# Interface substitutions in a minibinder against a Caenorhabditis C-type lectin domain

A tryptophan on a β-strand marked the site studied on the target, a C-type lectin domain-containing protein from Caenorhabditis. Two consecutive phenylalanines and a loop tyrosine added to its aromatic character. All structures and binding outcomes described here were predicted by computation, not measured.

Target sequence: MNSLFFISLLFSIFYAKTATATCSTNFTPFQGLNYALIPTNADWDTSLVACQDCGADMMGMPYGDNKTFVEQTLGVNTVAWDTAWVNIKSDGWCSFYTFKSNKQFFGTNCESTAAYVLCVKN

Starting binder, 68 residues: SKITEADFQRLVKEFAKAQKKFKDKVQAGEPLDEAEAQAKMDELIAILIGEEDVDEAERVLRELEAVV

A model of the two together, with the target as the first chain:
């Protein structure tokens, strides 16, 4: 076995390692915080990582003026019944927000797929 | 009076736990008054959408928890 080949293989393994998270999502300011609706089309855990890759957290359930902002500004291009993960998880059960719907506050198995995730950061 | 945001987030989290308990019992075929549980869940959803009357939301949540 050629020793140059073996050394080259080790350098490849050594340098193959750092992946850095990147965020191409634009955040929208509202009332002193910054928000995004990211089209992850993924489970809850994967969607949490998508928020974290942007330096953000997953948002809680939309409420009050935040609900209006989420629905009318972040969700302007959503269709009825589109879902977004929110930061409510207990024992494998995860909650989501439903766009353009009068039925809210539902959950499902955290391994299910939602179209989006709601993220918030400072 | 409006439900505070802190109370709202807490109520929604507790409602999610009750929903899971309901779904688990239905899937397992355990004894459950499904009609009463569904009626209480629908009532609580309506109160939470209105974002008012924390005491009514608490009462309905406790009744739901007793059914599921």
């Amino acid at each position: 076995m050629n020793s140059l080949f073996f050394i080259s293989l080790l350098f490849s393994i050594f340098y193959a390692k750092t992946a850095t998270a990147t965020c191409s999502t634009n955040f929208t300011p509202f009332q002193g915080l910054n928000y995004a609706l990211i089209p992850t089309n993924a489970d809850w855990d994967t969607s949490l990582v998508a928020c974290q890759d942007c330096g953000a957290d997953m948002m809680g359930m939309p409420y009050g003026d935040n609900k209006t902002f989420v629905e009318q500004t972040l969700g302007v291009n959503t269709v009825a019944w589109d879902t977004a993960w929110v930061n409510i998880k207990s024992d494998g059960w995860c909650s989501f927000y439903t766009f353009k719907s009068n039925k809210q506050f539902f959950g499902t198995n955290c391994e299910s797929t939602a179209a989006y995730v709601l993220c918030v950061k400072n | 009076s409006k439900i505070t945001e802190a109370d709202f987030q807490r109520l929604v989290k507790e409602f999610a736990k009750a929903q899971k308990k309901f779904k688990d019992k239905v899937q397992a075929g355990e004894p459950l008054d499904e009609a009463e549980a569904q009626a209480k869940m629908d009532e609580l959803i309506a109160i939470l959408i209105g974002e008012e009357d924390v005491d009514e939301a608490e009462r309905v949540l406790r009744e739901l928890e007793a059914v599921v």

The binder's first helix ran from target M61 and Y63 past I88 to W93, while its second helix lay against target F105 and F106. Each mutant was compared with its parent, the best design up to that point.

## F8L

Binder F8, in helix 1, rested against target M61, Y63 and F105. With leucine in its place, the mutant came out ahead in the prediction and became the parent.

L8 kept M61 and Y63 but gave up F105, while binder Q9 gained contact with target G60 and binder K13 with target S90. The smaller hydrophobic side chain may have let the helix settle more closely. In this model, several binder residues leaned on target F106 rather than F105.

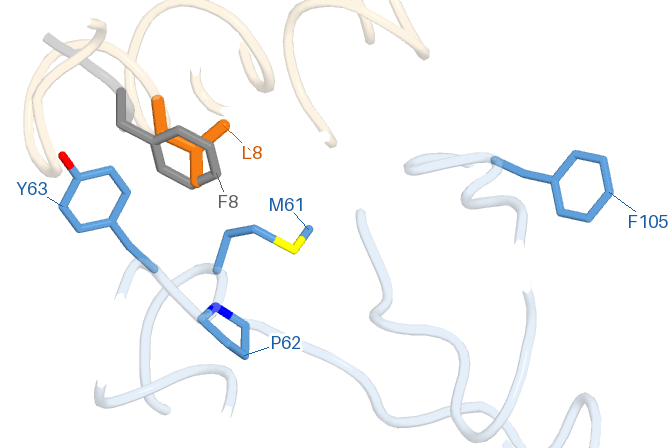
F8L beside target M61, P62, Y63 and F105, with the old side chain in gray, the new one in orange and target residues in blue. These views use one predicted model apiece and draw its polar contacts as dashes; the text counts only contacts that most of the models share.

## T4V, K13V and E51L

Binder T4 only grazed target Y63, and K13 in helix 1 lay against target I88 and S90. The binder's loop residue E51 touched target Y63, hydrogen-bonded to the G64 backbone and formed a salt bridge with K67.

The mutant came out far behind in the prediction, with no reliable placement on the target. Leucine cannot make either polar interaction of E51, a plausible cause, although the other substitutions may have contributed.

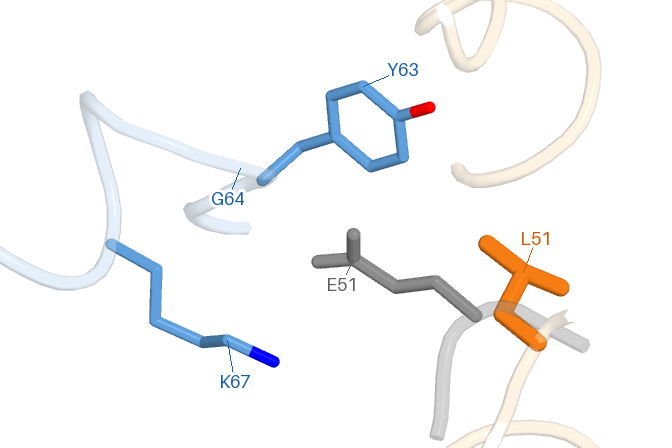
E51L overlaid on the parent's pose, with target Y63, G64 and K67.

## E5M, Q9G and D42A

In helix 1, binder E5 contacted target Y63, and Q9 lay against target G60 and M61, hydrogen-bonding to the latter's backbone. Binder D42, in helix 2, brushed target K103.

In the prediction, this combination fell far behind the parent, and its binding mode was uncertain. Glycine removes the side-chain hydrogen bond and tends to destabilize helices, which made Q9G a likely but untested explanation.

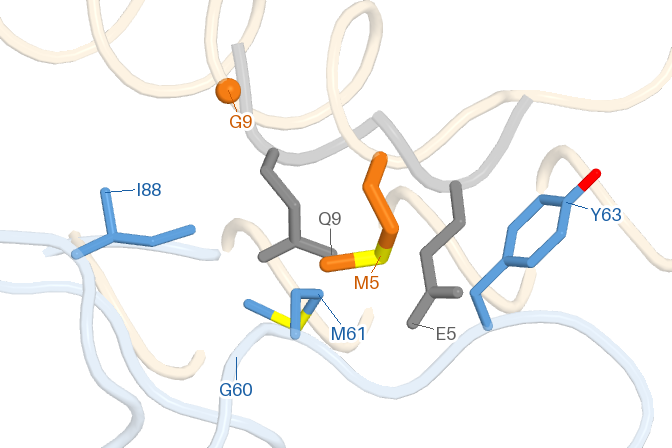
Q9G and E5M superimposed on the parent's pose, near target G60, M61, Y63 and I88.

## E5L, V12I and E51D

Binder E5 and E51 both met target Y63, with E51 also reaching G64 and K67. Binder V12, in helix 1, sat against target I88 and F106.

Together the substitutions came out far behind, and the prediction gave no dependable complex. Aspartate keeps the charge but may be too short for the partners of E51, while isoleucine may crowd position 12. These effects could not be separated from that of E5L.

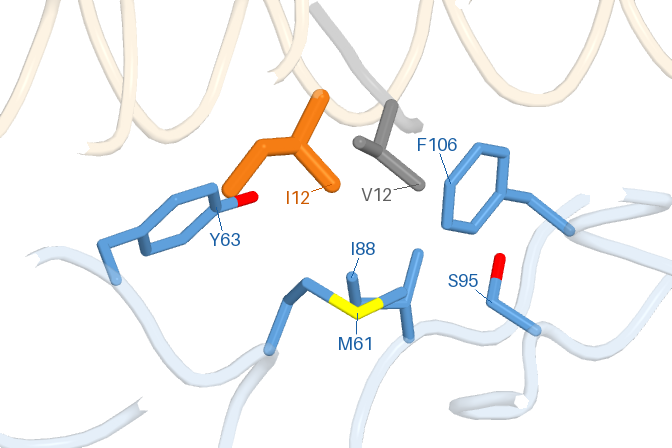
V12I among target M61, Y63, I88, S95 and F106.

## Q9D, K20S and L48M

Binder Q9 bonded to the backbone of target M61, and K20, further along helix 1, lay across target D91 and W93. Binder L48, in helix 2, touched target F106.

The prediction put this mutant far behind and left its pose unresolved. Aspartate cannot donate a hydrogen bond as glutamine can, serine lacks lysine's reach, and methionine differs from leucine in shape. Any of these could have mattered.

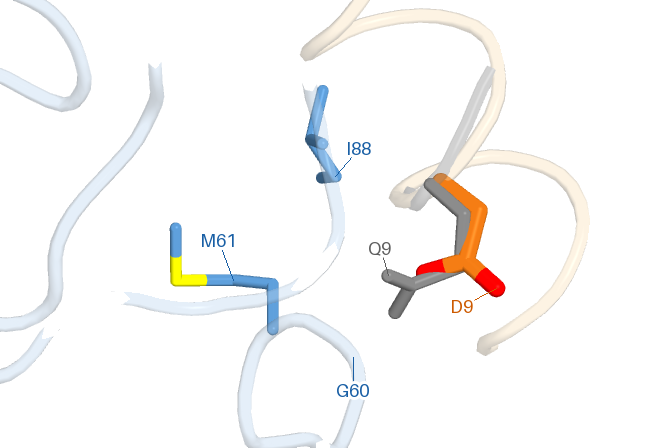
Q9D laid onto the parent's pose, with target G60, M61 and I88.

## A16I, D42W and E51F

Binder A16, in helix 1, lightly touched target W93 and S95, and binder D42 skimmed target K103. Binder E51 engaged target Y63, G64 and K67.

This mutant came out far behind in the prediction despite new contacts. I16 met target I88, K89, S90, C94, S95 and G107, and W42 met K103 and F106, but F51 retained only Y63. Hydrogen bonds from binder Q19 to target F105 and from binder I49 to target K67 also disappeared. The added packing apparently did not make up for the lost polar interactions.

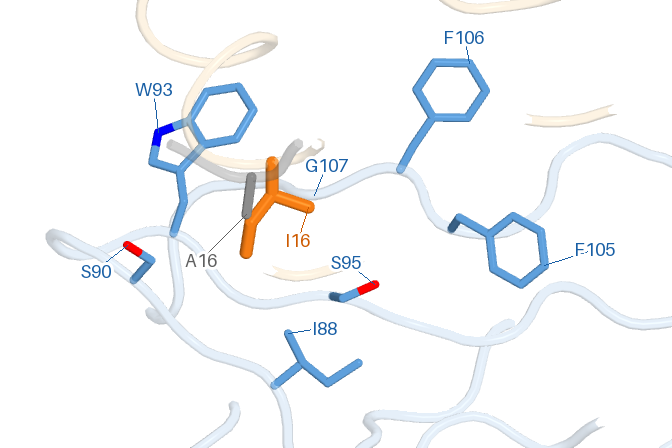
A16I with target I88, S90, W93, S95, F105, F106 and G107.

## I3K, Q19E and I49Y

The backbone of binder I3 hydrogen-bonded to target Y63, and Q19 in helix 1 bonded to target W93 and the F105 backbone. Binder I49, in helix 2, touched target K103, Q104 and F106, with a backbone bond to K67.

The three substitutions left the design far behind in the prediction, without a trustworthy pose. Tyrosine may have been too bulky at position 49, but no single cause could be assigned.

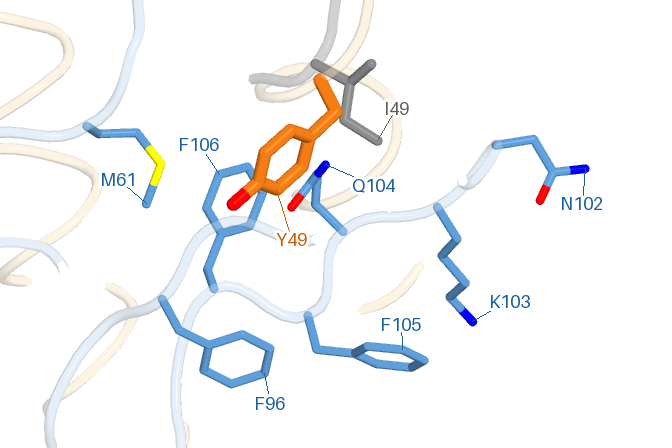
I49Y overlaid on the parent's pose, with target M61, F96 and N102 through F106.

## K2N, F15I and I45T

Binder K2 made only marginal contact with target Y63. Binder F15 and I45, from helices 1 and 2 respectively, converged on target F106.

Against the parent, the mutant came out far behind in the prediction. N2 and I15 held no steady target contact, and T45 merely skirted target N102 through F105. Elsewhere, the binder gained contacts with target M61, W93 and N102 and lost others with S90 and D91. Shrinking two side chains together probably left the target's phenylalanine patch poorly covered.

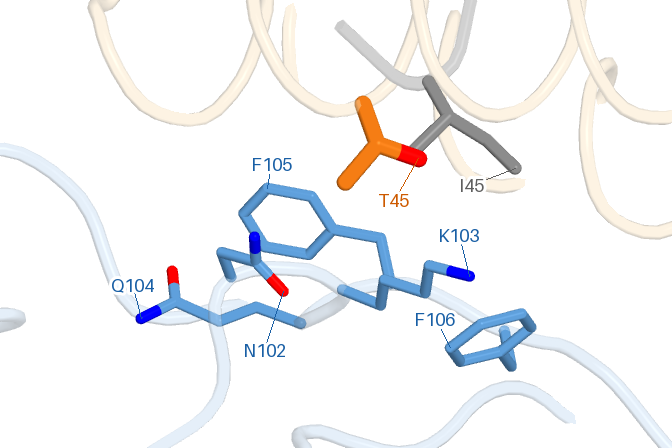
I45T beside target N102, K103, Q104, F105 and F106.

## L48Y

Tyrosine replaced binder L48, which had rested on target F106. The mutant finished far behind in the prediction, and no convincing complex emerged. The larger, more rigid side chain may not have fitted where helix 2 met the target.

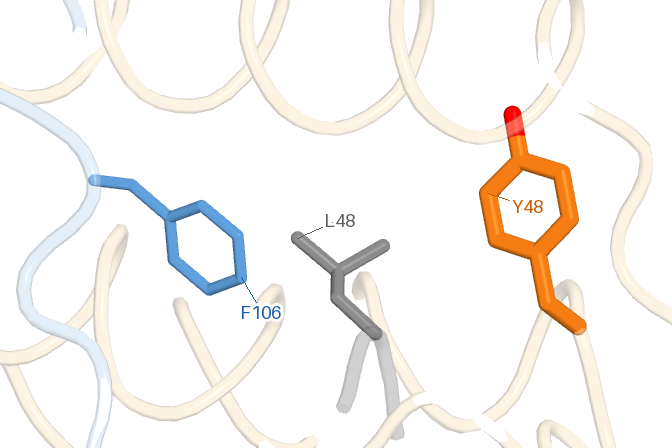
L48Y superimposed on the parent's pose, next to target F106.

## L48E

The same leucine against target F106 was changed to glutamate. This mutant also came out far behind, with its predicted position uncertain. A carboxylate would be costly to bury against an aromatic ring, and together with L48Y the result suggested a need for a moderately sized nonpolar side chain.

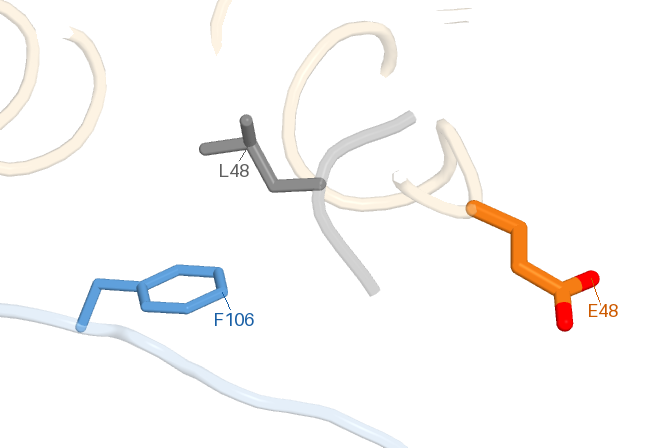
L48E laid onto the parent's pose, next to target F106.

## E51Y

Binder E51, the partner of target Y63, G64 and K67, was replaced by tyrosine. That substitution alone sent the design far behind in the prediction and left no reliable pose. Tyrosine offers packing surface but no negative charge, so the salt bridge and backbone hydrogen bond probably accounted for much of glutamate's value.

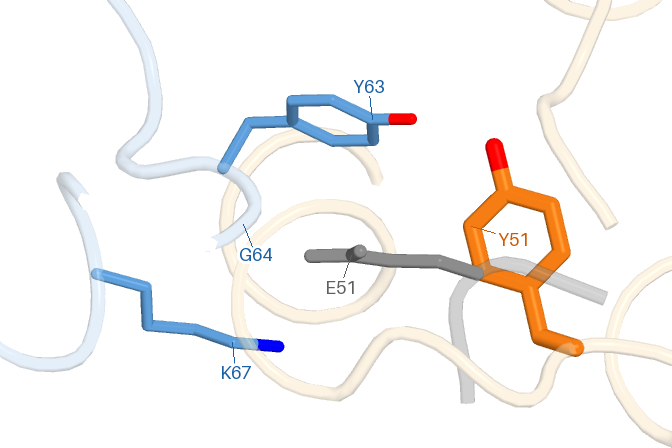
E51Y overlaid on the parent's pose, with target Y63, G64 and K67.

## I3Y, A16I and Q19V

Binder I3 bonded through its backbone to target Y63, and A16 grazed target W93 and S95. Binder Q19 hydrogen-bonded to target W93 and the F105 backbone.

The prediction placed the mutant far behind and did not settle on a binding mode. Valine cannot form glutamine's side-chain hydrogen bonds, and two new β-branched residues may have strained helix 1, though neither effect was isolated.

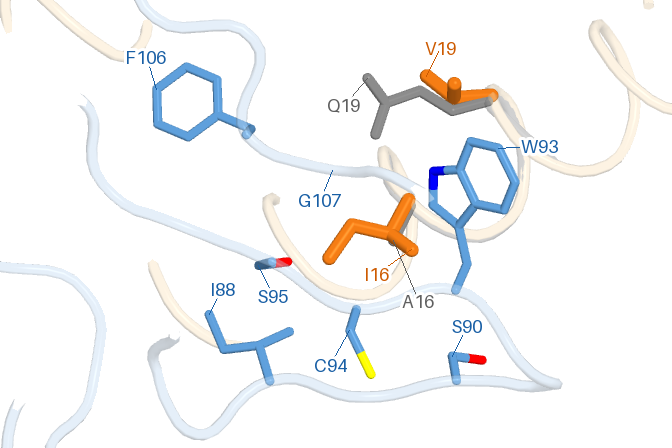
Q19V and A16I on the parent's pose, with target I88, S90, W93, C94, S95, F106 and G107.

## Q19E, I45R and E65R

Binder Q19 bridged target W93 and the F105 backbone, while binder I45 lay on target F106. E65, in the binder's third helix, had no stable contact with the target.

The mutant came out ahead in the prediction, and all three substitutions joined F8L in the new parent. E19 kept a hydrogen bond to W93 and bonded to the backbone of target G107. R45 lay along target K103, F105 and F106 and bonded to the backbones of K103 and F105, despite the lysine's like charge. Binder V12 gained target M61, and binder K20 lost target D91.

Arginine's ability to pack with its stem and donate hydrogen bonds with its tip may have helped, but the gain could be credited only to the set.

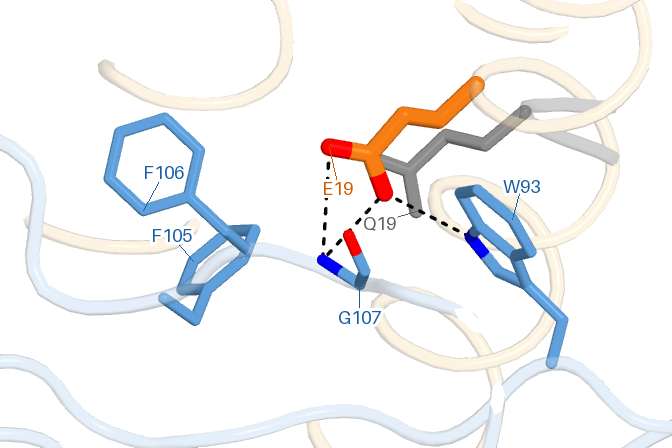
Q19E with target W93, F105, F106 and G107.

## E19I

Isoleucine replaced binder E19, which had hydrogen-bonded to target W93 and the G107 backbone. In the prediction, the mutant dropped far behind its parent and could not be placed with confidence. As with the earlier valine, a branched hydrocarbon probably failed to satisfy the polar groups facing this position.

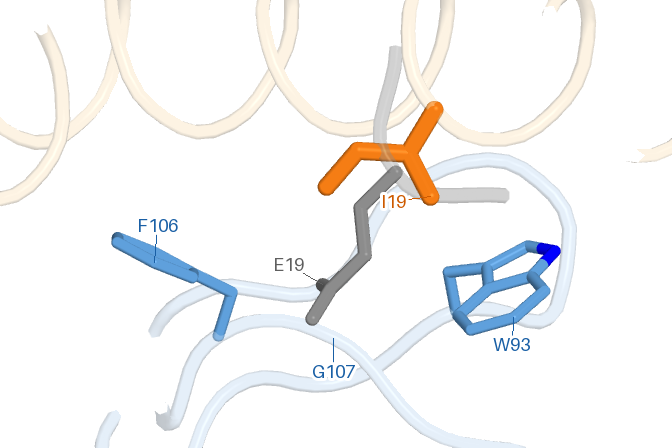
E19I beside target W93, F106 and G107.

## A16I

Binder A16, whose backbone hydrogen-bonded to target W93 in this parent, was changed to isoleucine. The mutant came out about level in the prediction, and the parent was retained.

I16 contacted target W93, C94, S95 and G107, while binder E19 lost its packing against G107. The gains and the loss may have cancelled. This tolerance hinted that A16I was not the main liability in the earlier combinations, although those had a different parent.

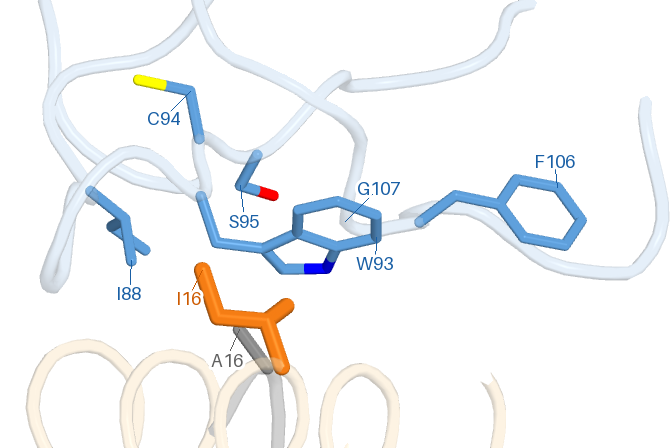
A16I among target I88, W93, C94, S95, F106 and G107.

## T4L, E5L and E51I

Binder T4, E5 and E51 all bordered target Y63, T4 only faintly, and E51 also held target G64 and K67.

With all three made hydrophobic, the mutant came out far behind in the prediction and lacked a well-defined pose. Loss of E51 was the likeliest reason, since every mutant that replaced it fared similarly, but effects of T4L and E5L could not be excluded.

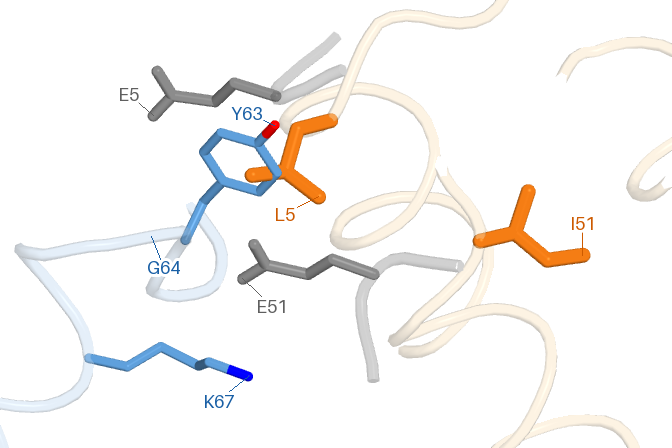
E5L and E51I superimposed on the parent's pose, with target Y63, G64 and K67.

## F8L, Q19E, I45R and E65R together

The best design carried these four substitutions. It came out far ahead of the starting binder in the prediction, with a confidently modelled interface.

Final sequence: SKITEADLQRLVKEFAKAEKKFKDKVQAGEPLDEAEAQAKMDELRAILIGEEDVDEAERVLRELRAVV

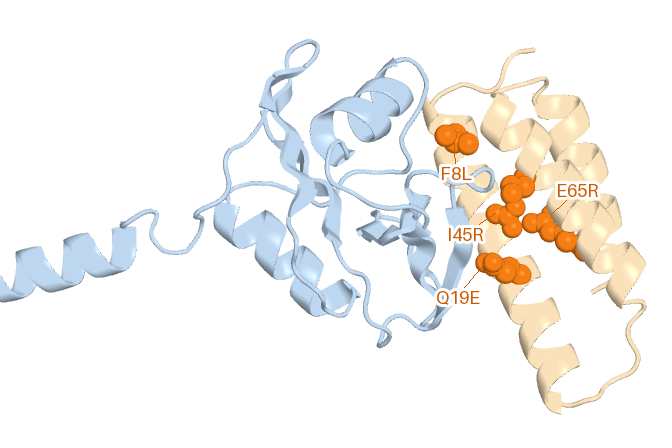
The final complex, with the target in pale blue, the binder in pale orange and the side chains from F8L, Q19E, I45R and E65R as orange spheres.

The predictions favored a hydrophobic center with well-placed polar contacts around it. On the binder, leucine was preferred to phenylalanine at position 8, against target M61 and Y63, and to tyrosine or glutamate at position 48, against the phenylalanine pair. Binder V12, F15 and I49 extended this nonpolar surface, although they were changed only in combinations. Position 16 accepted alanine or isoleucine, with no predicted benefit from the extra bulk.

Among the polar positions, the clearest preferences were glutamate at 51, for target G64 and K67, and a hydrogen-bonding glutamate or glutamine at 19, beside target W93. Binder Q9 and R45, both bonding to the target backbone, had support only from combined substitutions. The predictions argued against enlarging or charging position 48, against shrinking positions 15 and 45 together, and against trading the polar side chains at 19 and 51 for hydrophobic ones.